# Editing a nanobody against a transthyretin-family protein

The site on this target, a transthyretin/hydroxyisourate hydrolase domain-containing protein from Alphaproteobacteria, posed a mixed chemical problem. Aliphatic side chains and tryptophans offered surface to bury, but they lay among serines, arginines and glycine-containing loops, whose polar groups need partners once water is displaced.

All structures and binding effects here were computed, not measured.

Target sequence: MAVVSSHTLNGVDGTHAGGIAVSLRNLNTGETLFDTAMDDGGRLVQDIAEDLIDPAAKYELVFGTGAYWQARDITRSGAQIMDEVVVRFAMPNAAARYHIPVILSPNSYSIWWSGE

Starting nanobody: QVQLVESGGGLVQAGGSLRLSCAASGRTSGIDVMGWFRQAPGKEREFVAAIILAIGDTYYADSVKGRFTISRDNAKNTVYLQMNSLKPEDTAVYYCAAKDLWSDDDDDDDDIYWGQGTQVTVSS

Predicted complex (target, then binder):
Amino acid sequence: MAVVSSHTLNGVDGTHAGGIAVSLRNLNTGETLFDTAMDDGGRLVQDIAEDLIDPAAKYELVFGTGAYWQARDITRSGAQIMDEVVVRFAMPNAAARYHIPVILSPNSYSIWWSGE
Amino acid sequence: QVQLVESGGGLVQAGGSLRLSCAASGRTSGIDVMGWFRQAPGKEREFVAAIILAIGDTYYADSVKGRFTISRDNAKNTVYLQMNSLKPEDTAVYYCAAKDLWSDDDDDDDDIYWGQGTQVTVSS
Repeated sequence: MAVVSSHTLNGVDGTHAGGIAVSLRNLNTGETLFDTAMDDGGRLVQDIAEDLIDPAAKYELVFGTGAYWQARDITRSGAQIMDEVVVRFAMPNAAARYHIPVILSPNSYSIWWSGE
Repeated sequence: QVQLVESGGGLVQAGGSLRLSCAASGRTSGIDVMGWFRQAPGKEREFVAAIILAIGDTYYADSVKGRFTISRDNAKNTVYLQMNSLKPEDTAVYYCAAKDLWSDDDDDDDDIYWGQGTQVTVSS
């Protein structure tokens, strides 16, 4: 069982960024492993059966961040051109935990893996 | 649990500088982000600055951008807030915050550890 988890944070006001659409796709097969939303606390935890994970495949975790900023009616410098934040990564251990948190700003983001 | 201890607050004239420190102790290995919030009399607590401990990326509220700098010393589990060009509207109690992104429950308020606060007063 692998675990894909995340936490989305608002880098403008320091709050949890809840309700953001989030999905995971296997790029080699086109299979969607989950398609859901961050909870009210901006958290995601998804257990994935080991037999659904190909250690040689590439995956994309996609956050639908544009709608989040649109709903907040924020002041920004420039046009909103980032409607999604996407991380492409591999899961070489089909039984590992992959925690990928994100801090979001209107025109930038930080995303990292904690390496446990 | 995590304990946060702030220091460095005080009284300063407008245009002056202060440096706040926040030392984290206890079970700190799960803390990904540390930062500062402030609360002025009669106002809600507001975000000031944050730093991602692992990678050093920083975030600032618009009201302090360019004047305040957050930094870290991971060996000491400490973050600092250098406050320059202080204004009377910066007067507030400043709270250190630490966010545990590894929380195992659904209770959002339990993810944030708070210090007791340090008073900053900027005289005109």

Numbering runs sequentially along each chain rather than following an antibody scheme. Every edit was to the binder, and each step was compared with the working design, the best up to then.

## Step 1: I52N/Y59M

Given I52N/Y59M, the model expected greatly diminished binding, and it could not place the binder reliably. In CDR2, I52 had packed against target I103 and W112, while Y59 had touched G11 and I103 and hydrogen-bonded to S110. Asparagine probably suited that greasy patch poorly, and methionine lacked the hydroxyl.

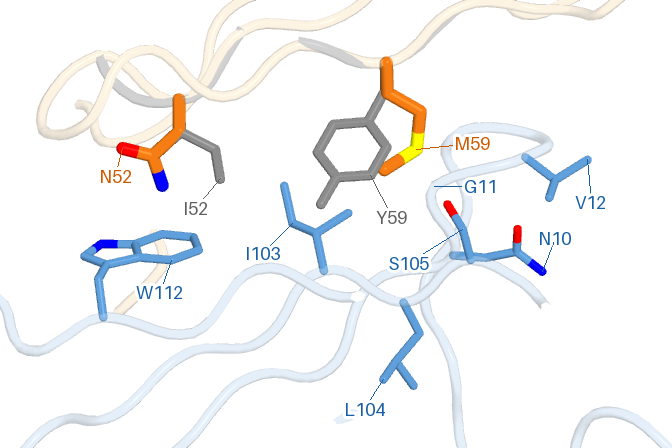
I52N/Y59M laid onto the earlier pose near target G11, I103 and W112, with old side chains gray, new ones orange and target residues blue. These views use one predicted model apiece and draw its polar contacts as dashes; the text follows the consensus of the predictions, so the two can differ.

## Step 2: Y59L/S103G

Y59L/S103G rendered the binder less sticky in the prediction, with no dependable pose. Leucine could not replace tyrosine's hydrogen bonds. S103, in CDR3, had only grazed target R43, though glycine may have loosened the loop.

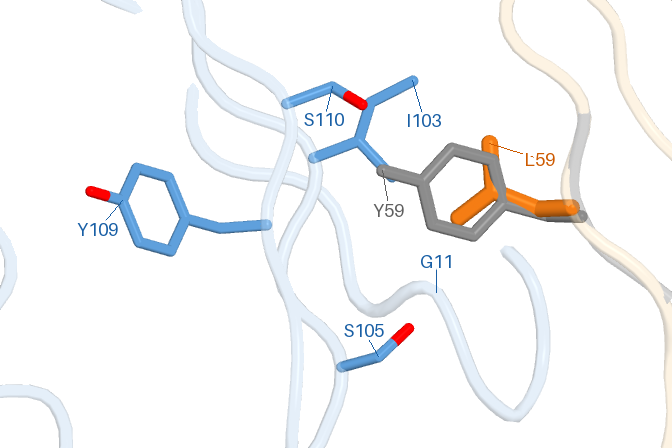
Y59L beside target G11, I103 and S110.

## Step 3: I52V/A54K

The I52V/A54K variant was predicted to engage the target more strongly, and it became the working design. The smaller valine kept the packing on target I103 and W112. Also in CDR2, K54 brushed the target loop from W112 to G115, where alanine had made no lasting contact. Neither edit was tested alone.

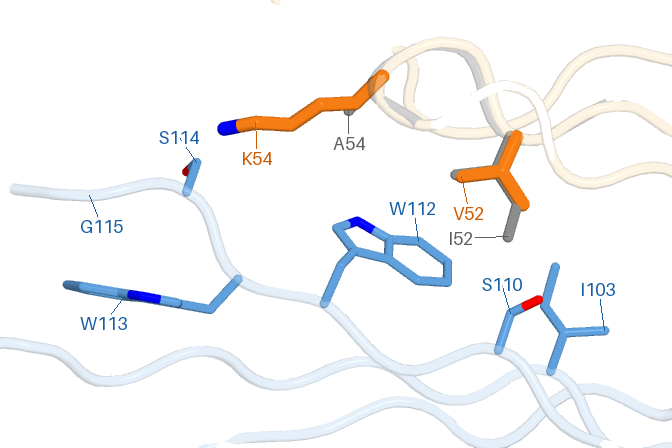
I52V/A54K with target I103 and W112 through G115.

## Step 4: D57E/D106A

The D57E/D106A mutant was expected to bind far less avidly, and its placement was uncertain. D57, in CDR2, had hydrogen-bonded to target S110, and an extra methylene may have overshot that partner. D106, in CDR3, had only skimmed target R43.

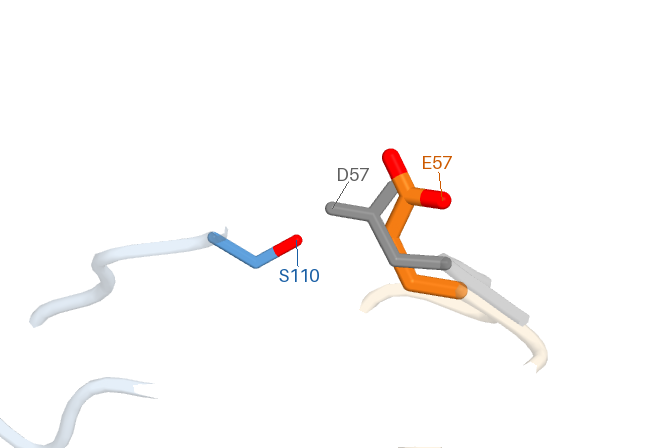
D57E beside target S110.

## Step 5: D100G/S103K

With D100G/S103K, computed binding fell sharply and no clear pose emerged. Both CDR3 residues had lightly touched target R43, and S103 also R97. Removing an acid and adding a base beside arginines was plausibly unfavorable.

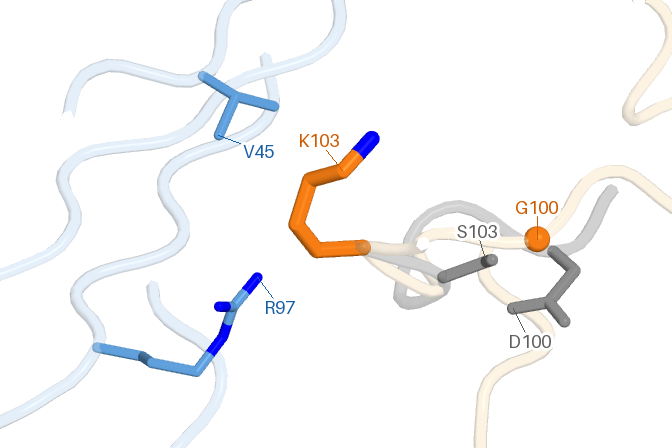
D100G/S103K near target V45 and R97.

## Step 6: G30R/W102D

G30R/W102D made the modelled binder much less sticky, leaving its position unresolved. W102, in CDR3, had rested on target H99 and S114, a surface aspartate could hardly cover. G30, in CDR1, had made no regular contact.

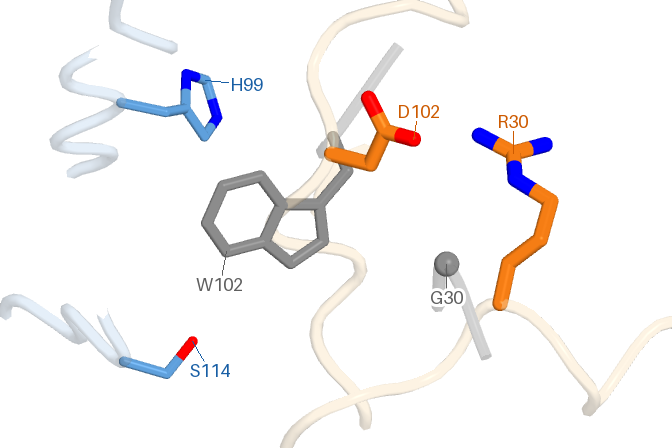
G30R/W102D with target H99 and S114.

## Step 7: Y59W/S103E

The Y59W/S103E variant engaged far more weakly in the model and found no convincing pose. Tryptophan was aromatic, but probably could not reproduce tyrosine's bonds to target S110. Any attraction between E103 and the nearby target arginines did not rescue the pair.

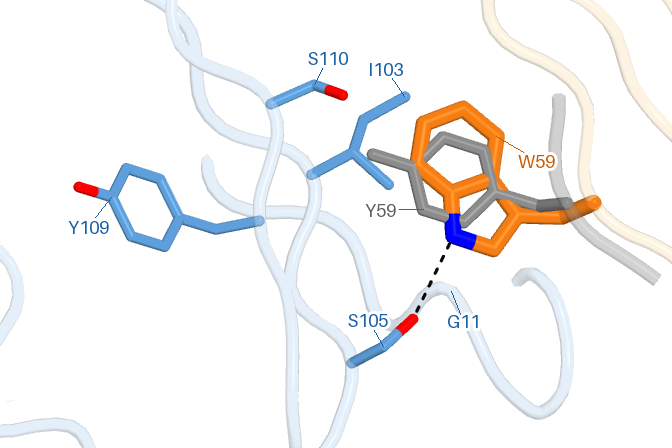
Y59W beside target G11, I103 and S110.

## Step 8: V52T/D107H

The V52T/D107H mutant was predicted to bind much less avidly, without a trustworthy pose. Threonine kept valine's shape but likely brought a hydroxyl against target I103 and W112, a costly place to bury one. D107, in CDR3, had no stable contact to lose.

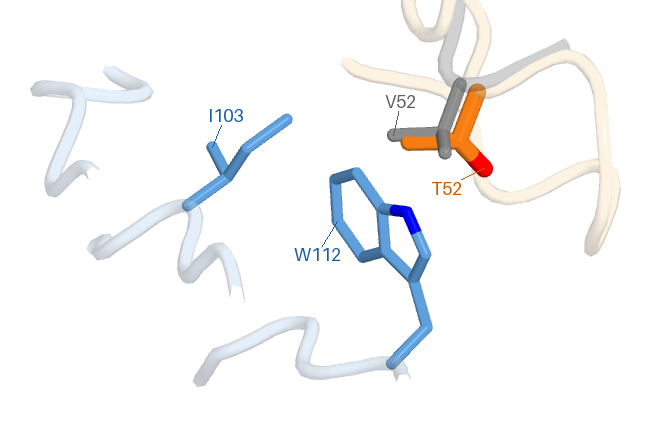
V52T beside target I103 and W112.

## Step 9: Y59R/D111N

Given Y59R/D111N, the model expected much poorer binding and gave no reliable arrangement. Arginine put a flexible cation where a ring had packed on target I103, while asparagine removed the charge behind the salt bridge from CDR3's D111 to target R43.

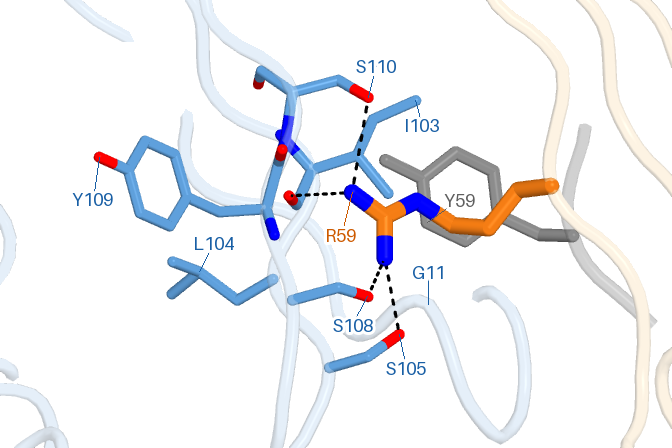
Y59R among target G11, I103 and S110.

## Step 10: I55R/K99G

I55R/K99G left the binder far less sticky by prediction, with its pose in doubt. I55, in CDR2, had packed on target W112, and K99, in CDR3, on target L9. One nonpolar side chain became charged and the other side chain vanished, so either edit could have hurt.

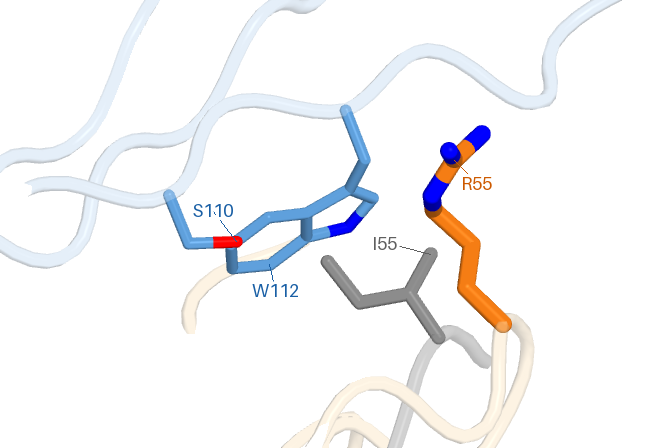
I55R near target S110 and W112.

## Step 11: L101P/D107S

The L101P/D107S variant was computed to engage far more weakly and could not be positioned with confidence. In CDR3, L101 had nestled among target H7, L9, P101 and W112, and its backbone had hydrogen-bonded to target H99. Proline, shorter and lacking an amide hydrogen, could have spoiled both roles. D107 had held no steady contact.

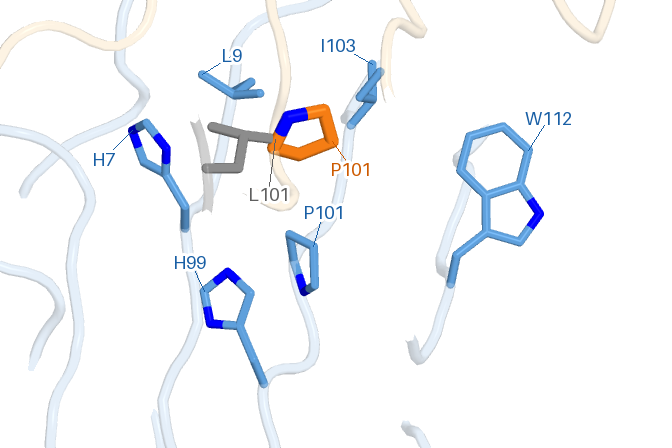
L101P among target H7, L9, H99, P101 and W112.

## Step 12: D32E/D105Y

The D32E/D105Y mutant was expected to bind more avidly, and it was carried forward. In CDR1, D32 had merely packed on target W112, whereas E32 hydrogen-bonded to W112 and S114, presumably through its longer reach. Y105, in CDR3, gained a backbone hydrogen bond to target R43, where aspartate had no steady contact. Binder Y59 stopped packing on S110 but kept its hydrogen bonds.

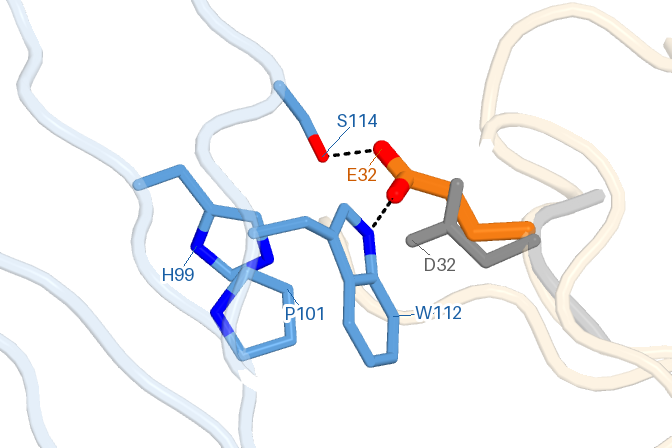
D32E beside target W112 and S114.

## Step 13: Y59K/D100M

With Y59K/D100M, predicted binding dropped steeply and the pose became unreliable. Lysine offered neither the ring that lay on target G11 and I103 nor the hydroxyl for S110. D100 by then had no persistent contact.

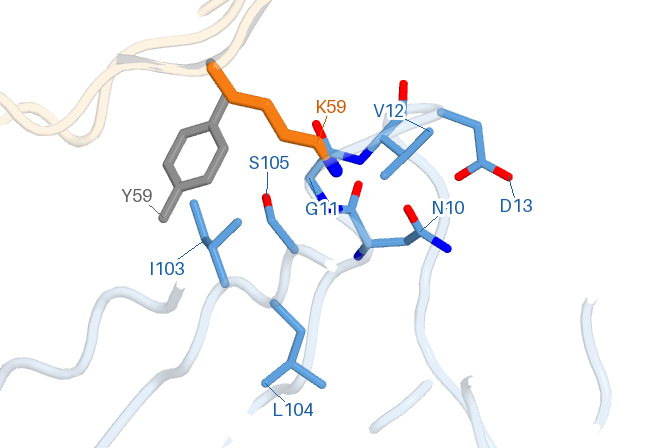
Y59K laid onto the earlier pose near target G11 and I103.

## Step 14: V33P/Y59F

V33P/Y59F rendered the modelled binder much less sticky, with no settled pose. Phenylalanine removed only the hydroxyl, which hinted that the bonds to target S110 mattered. However, proline could also have distorted CDR1, where V33 had packed on target W112.

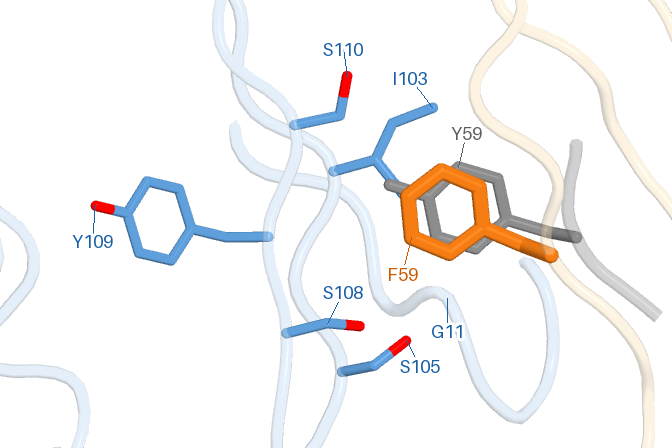
Y59F beside target G11, I103 and S110.

## Step 15: Y59T/K99N

The Y59T/K99N variant was predicted to engage less strongly. T59 still packed on target G11 but lost I103 and the S110 hydrogen bonds, apparently too short to deliver its hydroxyl. N99 only grazed target L9. Binder F47 also lost target V12, and Y105 lost its bond to R43.

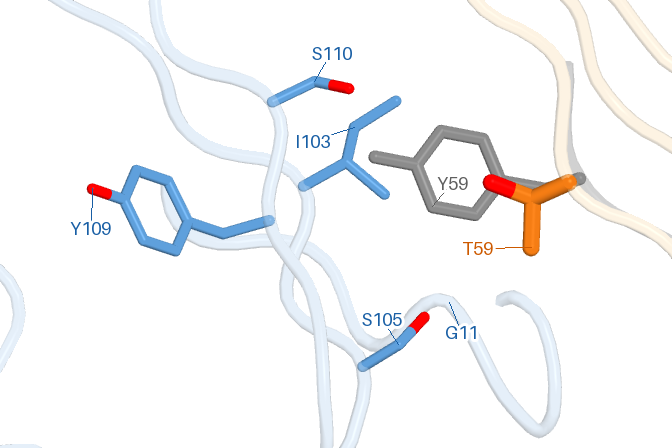
Y59T near target G11, I103 and S110.

## Step 16: D57E/D106N

The D57E/D106N mutant was expected to bind far less avidly. E57 lost the hydrogen bond to target S110, binder Y59 lost its bond to that residue's backbone, and V33 came off target W112. N106 removed a possible repulsion from target D39, which made the longer acid the likelier cause.

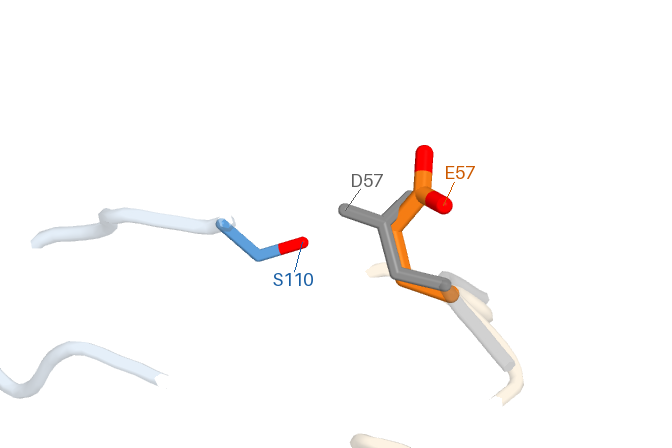
D57E next to target S110.

## Step 17: D57Q/W102D

Given D57Q/W102D, the model expected severely diminished binding. Q57 hardly reached target S110, and binder Y59 again lost its bond to that backbone. D102 still touched target H99 but no longer S114. It formed a salt bridge with target R97, yet binder D104 lost its own, so the bridge merely changed hands. Y105's bond to target R43 also disappeared.

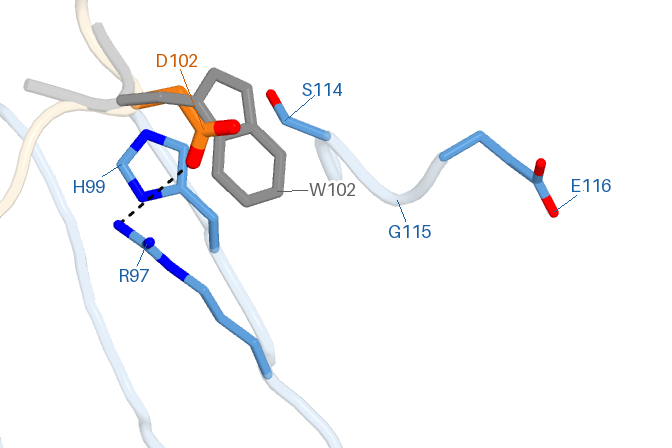
W102D near target R97, H99 and S114.

## Step 18: E32S/S103Y

E32S/S103Y made the binder much less sticky in the calculation, and no credible pose resulted. Serine was probably too short for glutamate's bonds to target W112 and S114. Tyrosine's bulk may also have disturbed the backbone bond S103 had by then formed with target R43.

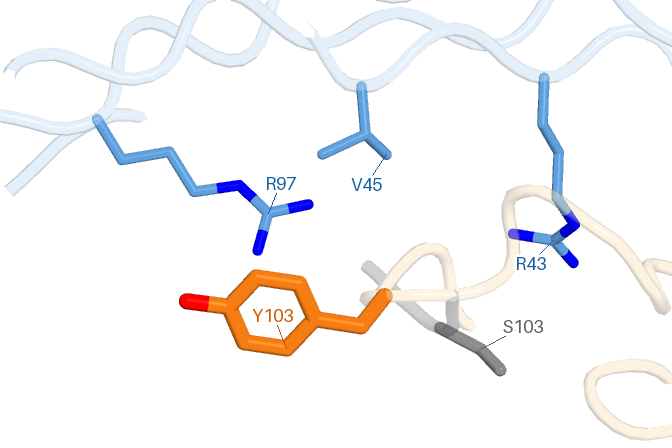
S103Y laid onto the earlier pose near target R43, V45 and R97.

## Step 19: K99Y/Y105F

The K99Y/Y105F variant was predicted to engage far more strongly and became the working design. Y99 kept the packing on target L9, added packing on G14 and hydrogen-bonded to that glycine's backbone. Binder V33 gained contact with L9, and K54 bonded to the backbone of target S114. F105 lost the bond to R43 and made no steady contact, so K99Y looked the likelier contributor, though it was not isolated.

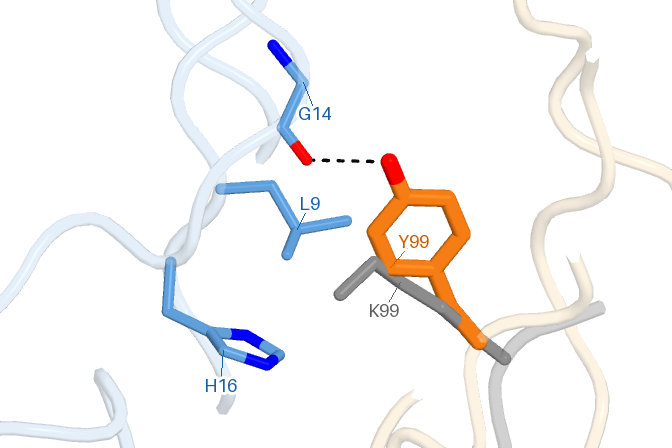
K99Y beside target L9, G14 and H16.

## The final design

The best design carried D32E/I52V/A54K/K99Y/D105F. It was predicted to bind far better than the start, with a confidently modelled interface.

Final sequence: QVQLVESGGGLVQAGGSLRLSCAASGRTSGIEVMGWFRQAPGKEREFVAAIVLKIGDTYYADSVKGRFTISRDNAKNTVYLQMNSLKPEDTAVYYCAAYDLWSDFDDDDDDIYWGQGTQVTVSS

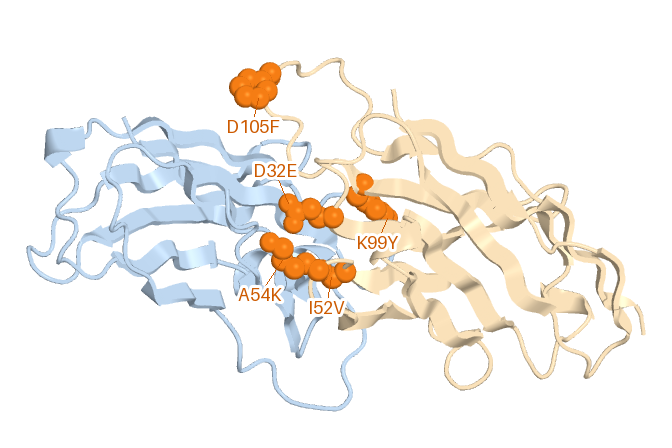
The final complex, target pale blue and binder pale orange, with side chains that differ from the start as orange spheres.

## What this target wants

Because edits came in pairs, these preferences are inferences. The predictions favored nonpolar binder residues over target L9, I103 and W112, supplied by V33, V52, I55 and L101. Framework F37 and F47 covered the target's V12 to G14 loop, and W102 lay against target H99.

Around that core, they favored polar groups of the right reach: short D57 and long Y59 for target S110, E32 for W112 and S114, K54 for the W113 and S114 backbone, and Y99 for the G14 backbone. Binder D104 and D111 paired with target R97 and R43.

They disfavored variants with polar residues at binder position 52, longer side chains at 57, short ones at 32, 99 or 102, or proline at 33 or 101. Every variant that replaced Y59 was predicted to bind less well.